Student: The target is a MerR family transcriptional regulator from the Terrabacteria group.

Target sequence: MAEPQDANVISVTITDWIVDDVSDQPRYAISVVAARCGVRVSTVRRYEEWGLVEPTRTGPRRLYSEADIDRVLRVRRLVDDLGVNLAGAAAVLHLRKQVIALRREMQSLRDELDR

Starting minibinder sequence: MSKLEKSLAKAIKAMQEVIEGGLSEEGEDNFTEALLDFVEEFAKDNSMTAEEASKILDEIKKDFLEEVKKKQ

Computed backbone of the complex, before any changes:
Amino acid sequence: MAEPQDANVISVTITDWIVDDVSDQPRYAISVVAARCGVRVSTVRRYEEWGLVEPTRTGPRRLYSEADIDRVLRVRRLVDDLGVNLAGAAAVLHLRKQVIALRREMQSLRDELDR
Amino acid sequence: MSKLEKSLAKAIKAMQEVIEGGLSEEGEDNFTEALLDFVEEFAKDNSMTAEEASKILDEIKKDFLEEVKKKQ
């Protein structure tokens, strides 16, 4: 089933290119990222200055991926919902990566034990 | 105890339950959720640095993986 969607999500929310895997391929200009995330372009630039999102430079352009959009959305939640400053958001993102990596390792060990 | 300290204790207890009861989807989910709750409480509480929190998670991971692998 699709990700996060208790609402059964339903069915709906998927577009052709979002239905693909969450990609780290750089594809979007900053204005598209800002629009998709409901923030100002200056907010995306500020996140970039803090190392919370790292666009790929392709010649004179900076391009962002779907994974970058997801990261901007996570930072926005931390700031808006939990009141975390940007240094704290960076720390939380790093700590969450540690937990997710451990979960993956637990699943791998369980799969090895599956007979 | 602070909420941060309580969340850490819950994560350690969840870890011990997996070690004792063996790997299962439910146990792994409970442990993962407790760790994510600890991270959330860290974000709300200014008493712990990011470096300290990261080291705690690394030590939990190390201890957990060692104990689970011994029981395998």

Tutor: All the structures and binding outcomes we discuss are computed predictions, not measurements.

Student: What does E28->P + F31->Y do to the starting binder?

Tutor: Predicted affinity decreases sharply. In the binder's second helix, E28 originally forms a salt bridge with target R110 and touches M106, while F31 rests against target L102 and M106. The mutant cannot be placed reliably. Proline removes the charge and may distort the helix, while tyrosine brings a hydroxyl to a greasy patch.

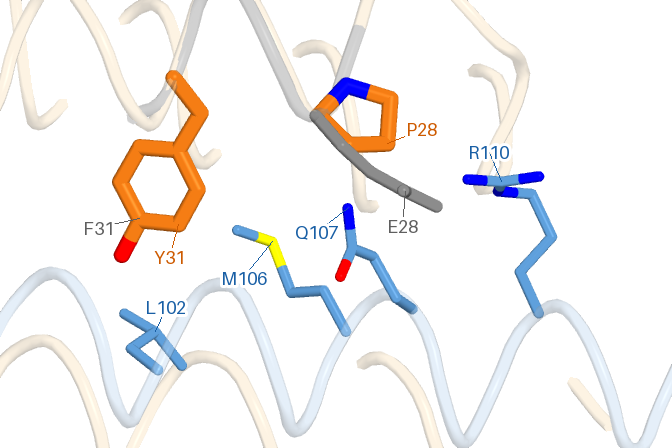
E28->P + F31->Y overlaid on the earlier pose, with old side chains gray, new ones orange, and target L102, M106, Q107 and R110 blue. In every panel, a dashed line is a polar contact in that particular model; a bond that most other predictions lack is treated as absent in the text.

Student: What about E25->D + A43->V?

Tutor: Computed binding goes down. Both second-helix positions start with only glancing contacts. Now D25 pairs with target R110, and V43 sits against target V84 and V92. These look like gains, so the contacts do not explain the result.

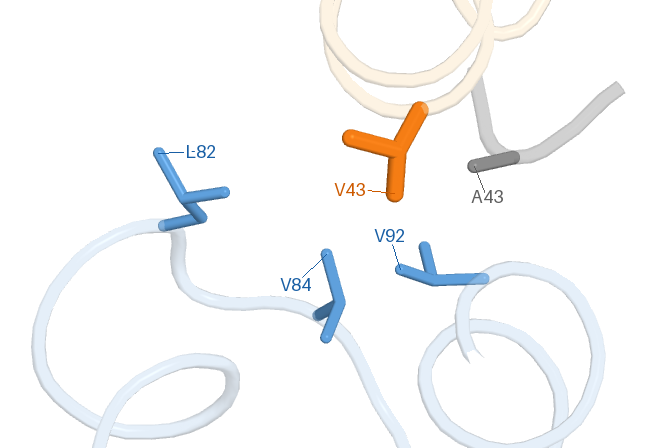
A43->V beside target L82, V84 and V92.

Student: And F31->Y + L35->V?

Tutor: It underperforms badly in silico, with no dependable binding mode. Binder L35 normally meets target V99, and valine is shorter and less suited to a helix. Tyrosine at 31 is again a suspect, but neither mutant isolates it.

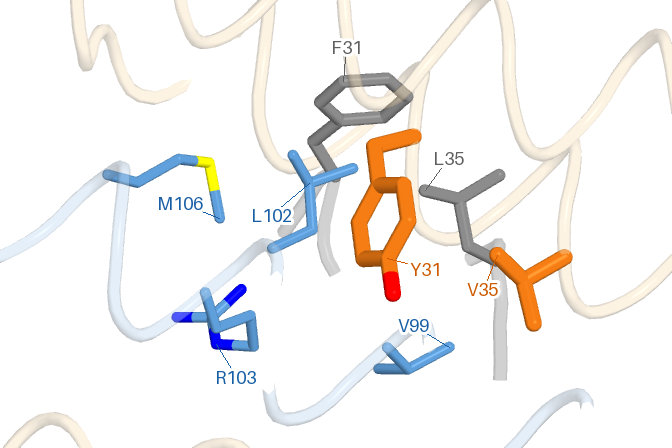
F31->Y + L35->V with target V99, L102, R103 and M106.

Student: How does L35->Y + A53->F fare?

Tutor: The modelled interaction gets much weaker, and the binder's placement is uncertain. A53, in its third helix, ordinarily lies against target L95, a turn from the V99 that binder L35 touches. Aromatic rings may be too bulky where these helices meet.

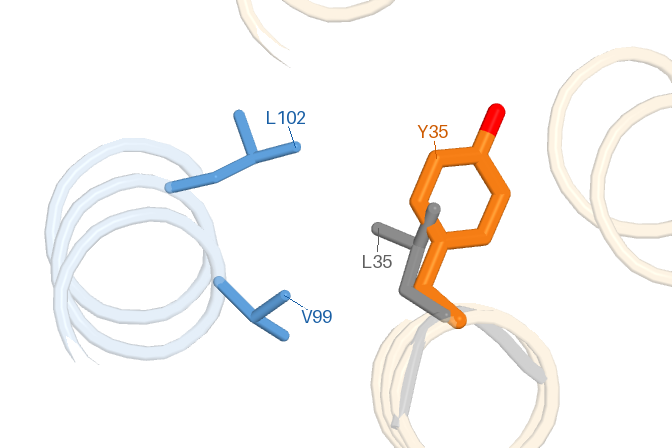
L35->Y overlaid on the earlier pose, near target V99 and L102.

Student: What happens with F42->Y + A50->S?

Tutor: Computed binding goes far down, leaving no trustworthy pose. In the starting design, F42 covers target A91, V92 and L95, and A50 grazes A91 and L95. Both substitutions add a hydroxyl, which is probably costly to bury on this nonpolar surface.

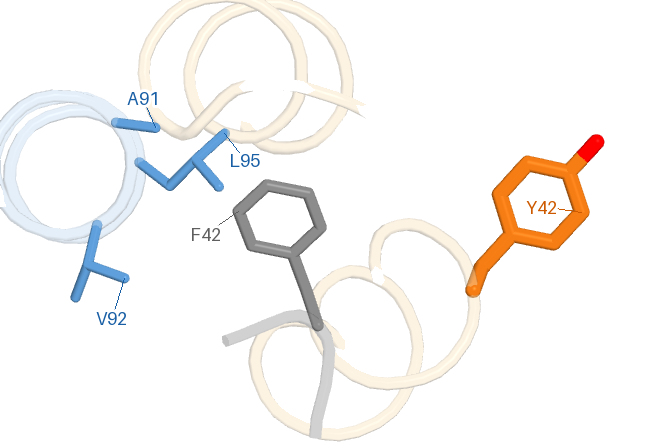
F42->Y overlaid on the earlier pose, with target A91, V92 and L95.

Student: And F42->M + A50->L, at the same positions?

Tutor: Predicted affinity decreases. L50 now reaches target A91, H94 and L95, but M42 only skims the patch that the ring covered. Binder A43 gains contact with target V84, while S54 loses its backbone hydrogen bond to target Q98 and L57 leaves target V99. The added packing apparently cannot offset the losses.

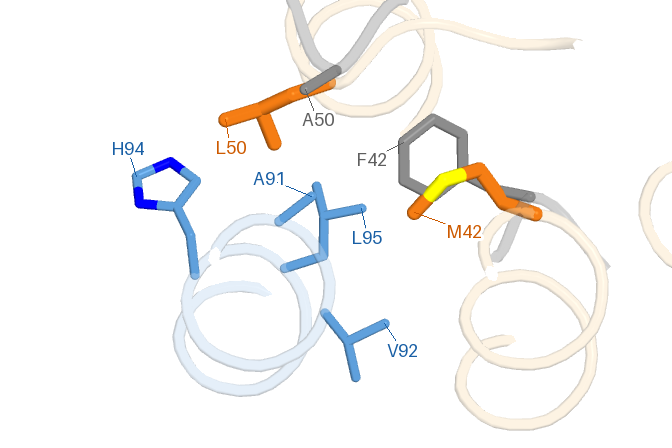
F42->M + A50->L with target A91, V92, H94 and L95.

Student: What comes of E25->D + F64->G?

Tutor: A much weaker modelled interaction, with no settled arrangement. Glycine removes the ring that binder F64 lays on target M106 and may loosen the third helix. That seems more disruptive than shortening the acid near target R110, though the effects are not separated.

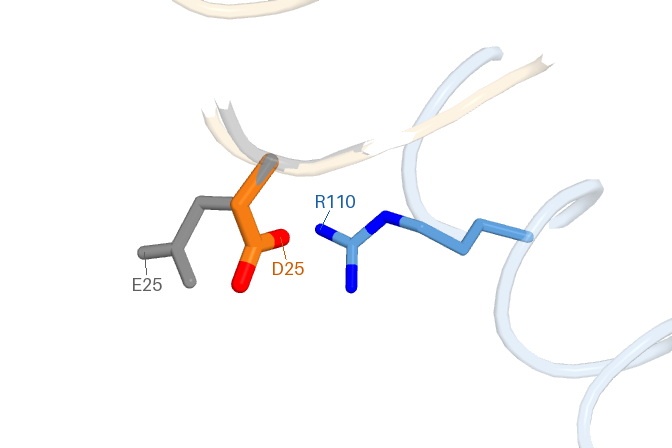
E25->D overlaid on the earlier pose, beside target R110.

Student: How about L23->V + F64->V?

Tutor: This mutant underperforms in silico. The binder's loop residue L23 spans target L109 and R110, whereas valine keeps only R110. V64 gives up target M106 and just brushes L102. Binder E28 also loses its packing against target R110, and D58 its hydrogen bond to target Q98. Valine seems to lack the necessary reach.

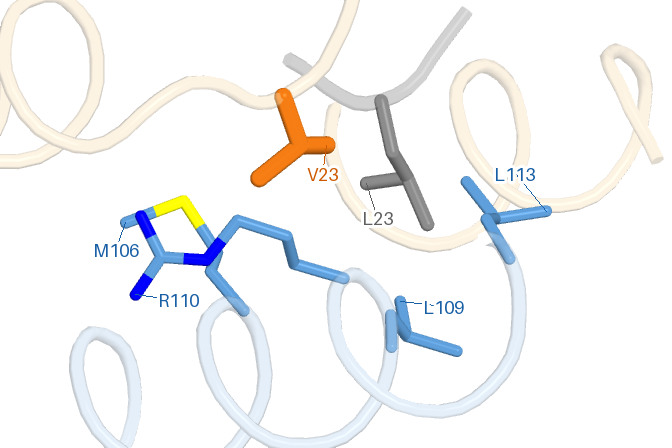
L23->V among target M106, L109, R110 and L113.

Student: What does E28->Q + A43->N give?

Tutor: A large decrease in predicted affinity, and no reliable complex. Glutamine lacks the charge that pairs with target R110, and asparagine puts a polar amide near the target's hydrophobic V84 and V92. Either could be responsible.

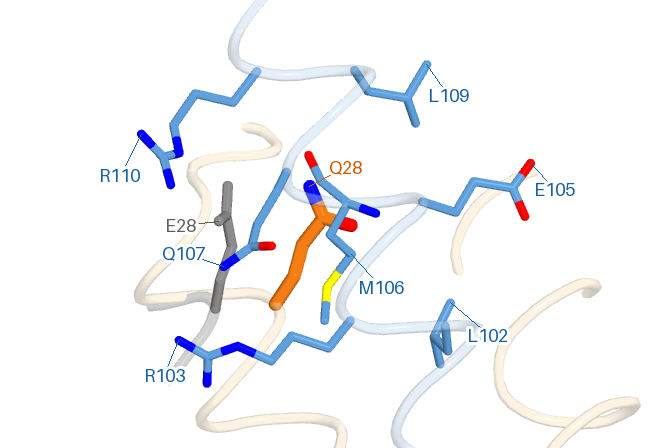
E28->Q overlaid on the earlier pose, near target R103, M106, Q107 and R110.

Student: And T32->F + S54->V?

Tutor: Computed binding drops steeply, and the new contacts are uncertain. Binder T32 normally leans on target R103, where a ring may crowd the interface. Binder S54 hydrogen-bonds to target Q98, and valine has no hydroxyl to offer that amide.

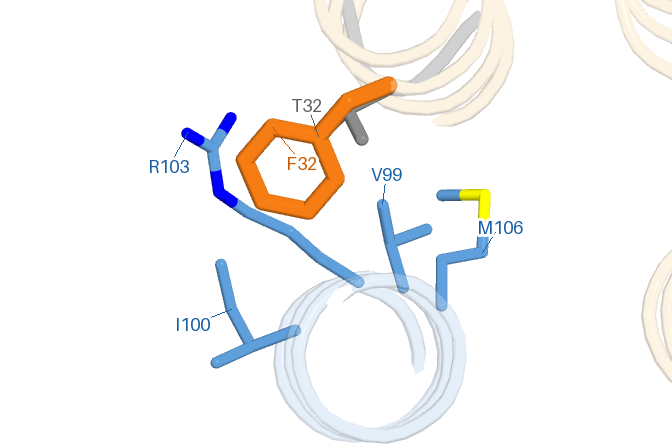
T32->F overlaid on the earlier pose, with target V99, I100, R103 and M106.

Student: What is the result of S54->H + D58->Y?

Tutor: The modelled interaction gets far weaker, with no convincing pose. Binder S54 and D58, a helical turn apart, both hydrogen-bond to target Q98. Histidine and tyrosine can form such bonds too, but probably not within the same small space.

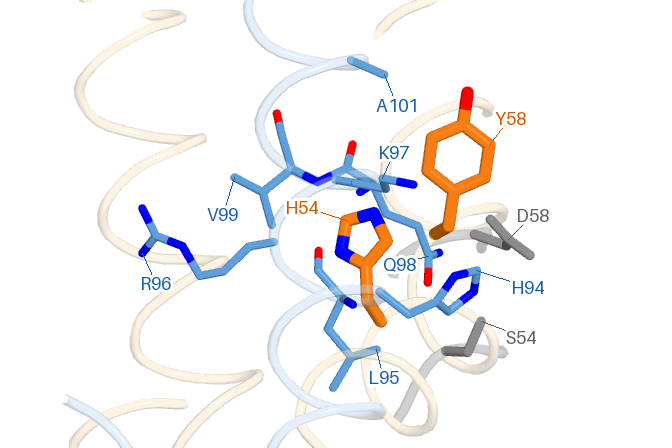
S54->H + D58->Y overlaid on the earlier pose, around target H94, L95, Q98 and A101.

Student: Then S54->K + K61->V?

Tutor: It underperforms by a wide margin in silico and cannot be positioned with confidence. Lysine is probably too long to mimic serine at target Q98, while valine may fall short of target L102, which binder K61 touches. The starting sequence is still the best design so far.

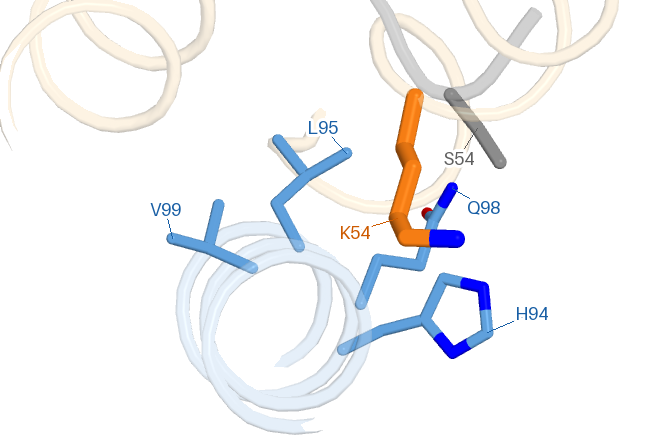
S54->K overlaid on the earlier pose, near target H94, L95, Q98 and V99.

Student: What about E28->M + K69->R?

Tutor: Predicted affinity increases, making this the best design so far. M28 gives up the salt bridge but still lies against target M106 and R110, and adds R103 and Q107. Methionine plausibly suits the carbon-rich stems of these long side chains. K69 grazes target L109, while R69 has no lasting contact, so M28 is the likelier contributor. Both substitutions carry forward.

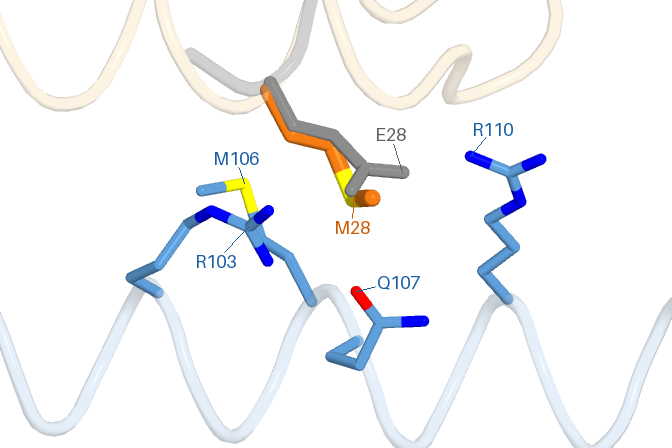
E28->M with the old binder overlaid on the new pose, among target R103, M106, Q107 and R110.

Student: From there, how does L35->K + D58->I do?

Tutor: Computed binding goes down heavily, and no clear binding mode remains. The substitutions appear mismatched in opposite ways: lysine brings charge to the target's nonpolar V99, while isoleucine takes a hydrogen-bond partner from its polar Q98.

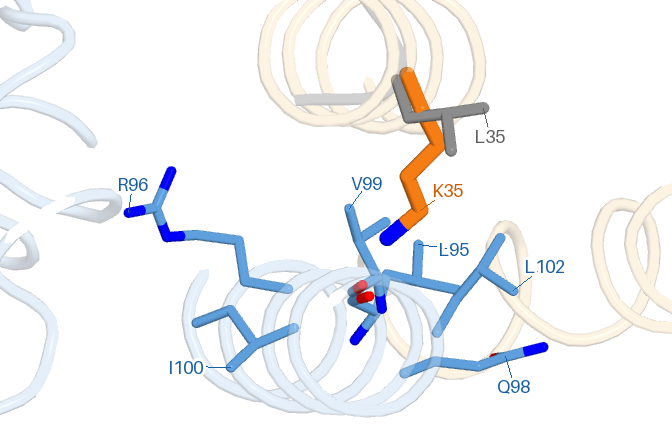
L35->K overlaid on the earlier pose, near target L95, Q98, V99 and L102.

Student: And E33->R + F64->E?

Tutor: The modelled interaction becomes much weaker. Binder E33 lightly touches target V12 and I14, and F64 rests on target M106, but neither replacement holds a steady contact. The binder shifts, and its M28 comes off target R110. Glutamate is probably a poor substitute for a ring beside methionine.

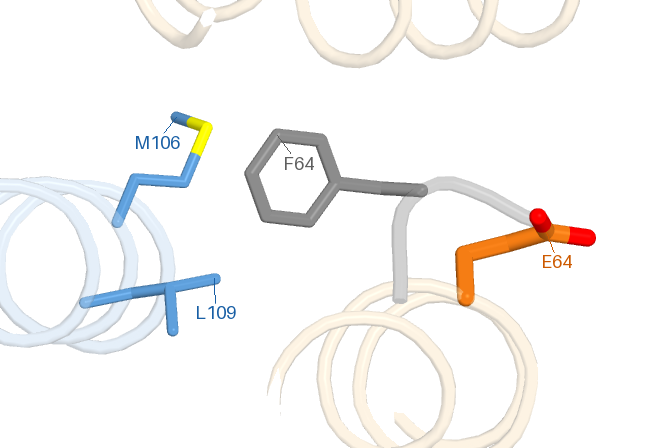
F64->E with target M106 and L109.

Student: What happens with E33->Q + K44->M?

Tutor: It outperforms the best design so far in silico and takes its place, so both substitutions stay. Q33 grazes target W17 instead of V12 and I14. M44 keeps lysine's contact with target L82 without the charge, which may suit leucine better. Binder A43 also settles against target V84, while F42 loses target V92. Neither substitution can be credited alone.

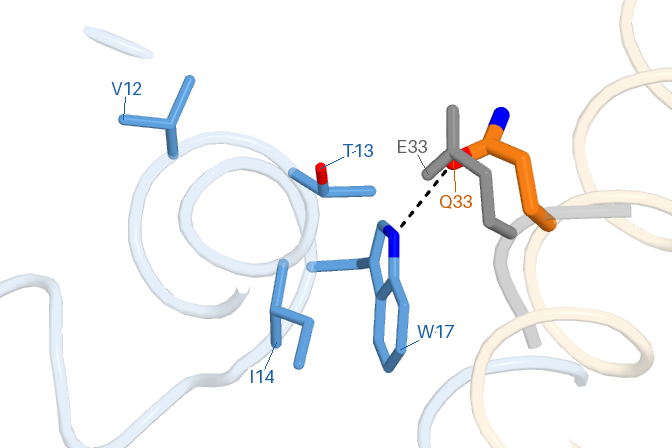
E33->Q near target V12, T13, I14 and W17.

Student: How does L23->A + V39->I compare?

Tutor: Predicted affinity decreases greatly. I39 adds target V99 to its V92 and L95 contacts, but A23 hardly reaches target R110, whereas leucine nestles against L109 and R110 and has a backbone hydrogen bond with the latter. Binder M28 loses target Q107, A53 loses target L95, and S54 its backbone bond to target Q98. A lost loop anchor or extra central bulk may unsettle the whole fit.

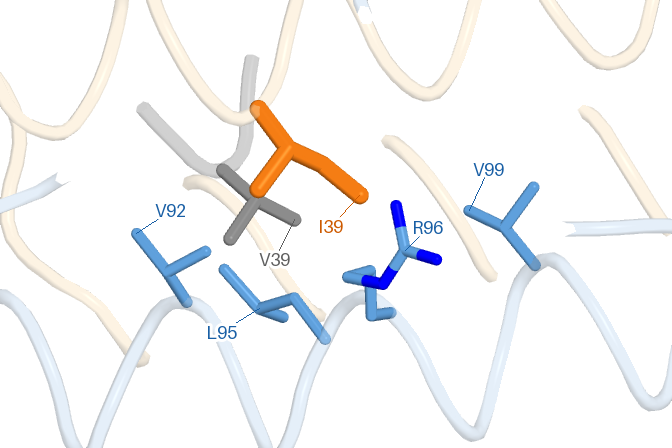
V39->I with target V92, L95, R96 and V99.

Student: What about A53->Q + Q72->R?

Tutor: Computed binding falls a long way. The binder's terminal R72 keeps target L113 and gains a salt bridge to E112, and Q53 still touches target L95. However, target Q98 loses its backbone bond with binder S54, its packing with L57 and its hydrogen bond with D58. The larger residue at 53 may push that stretch of helix away.

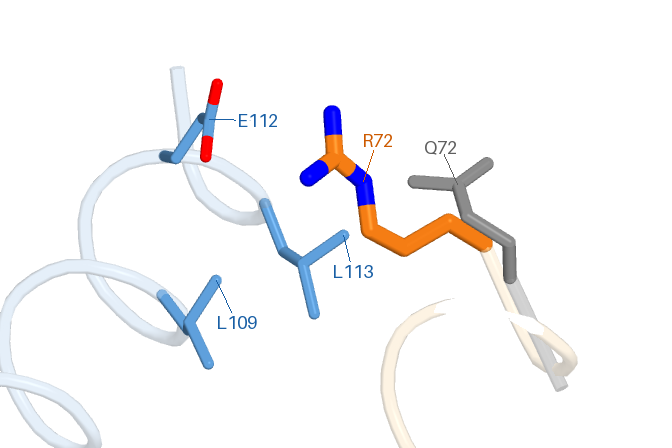
Q72->R beside target L109, E112 and L113.

Student: And E40->D + M44->S?

Tutor: The modelled interaction gets weaker. Binder E40 pairs with target R77 and touches L82, whereas D40 turns to target R96 and V12. S44 no longer holds target L82, and A43 loses target V84. The shorter side chains seem to leave this target loop uncovered.

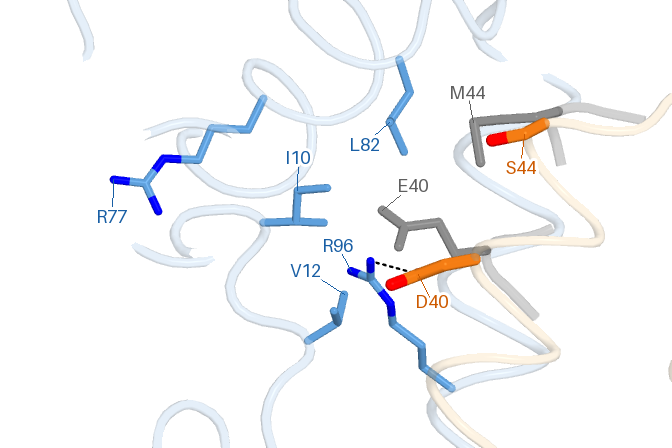
E40->D + M44->S with target V12, R77, L82 and R96.

Student: Which design is best overall?

Tutor: The one carrying E28->M + E33->Q + K44->M + K69->R. Its predicted affinity is far higher than the starting design's, and its interface is modelled with confidence.

Final sequence: MSKLEKSLAKAIKAMQEVIEGGLSEEGMDNFTQALLDFVEEFAMDNSMTAEEASKILDEIKKDFLEEVRKKQ

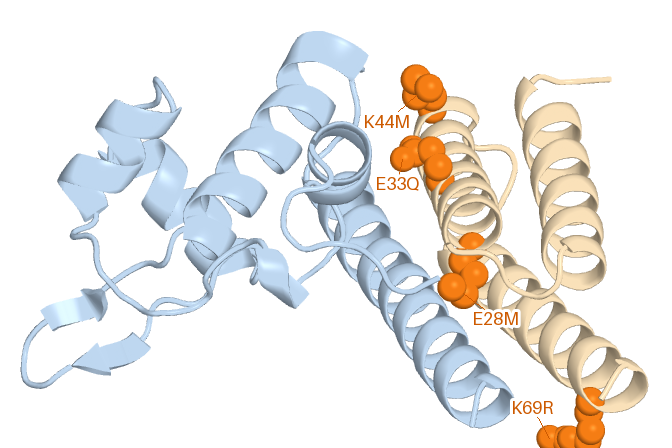
The whole final complex, with the target pale blue, the binder pale orange and side chains that differ from the start as orange spheres.

Student: So what does this target want from a binder?

Tutor: The predictions favor hydrophobic coverage along the target's helix. Binder V39, F42 and A53 gather around target L95, L35, L36 and L57 meet target V99, and F31 and F64 flank target M106. Binder L23 holds one end at target L109 and R110, while E40, A43 and M44 cover target R77, L82 and V84 at the other. Long, uncharged methionines at 28 and 44 feature in the improved designs, though each arrives with another substitution.

Polar contacts border this strip. Binder E25 and D29 offer acids to target R103, E25 also pairs with target R110, and K61 with target E105. The short S54 and D58 hydrogen-bond to target Q98.

Since the substitutions come in pairs, rules for single positions are inferences. Still, the predictions favor avoiding bulk at binder positions 32, 53 and 54, shorter side chains at 23 and 64, hydroxyls or charges on the hydrophobic strip, and proline or glycine within the helices. They also favor preserving the contacts around target Q98 over adding a salt bridge at the edge.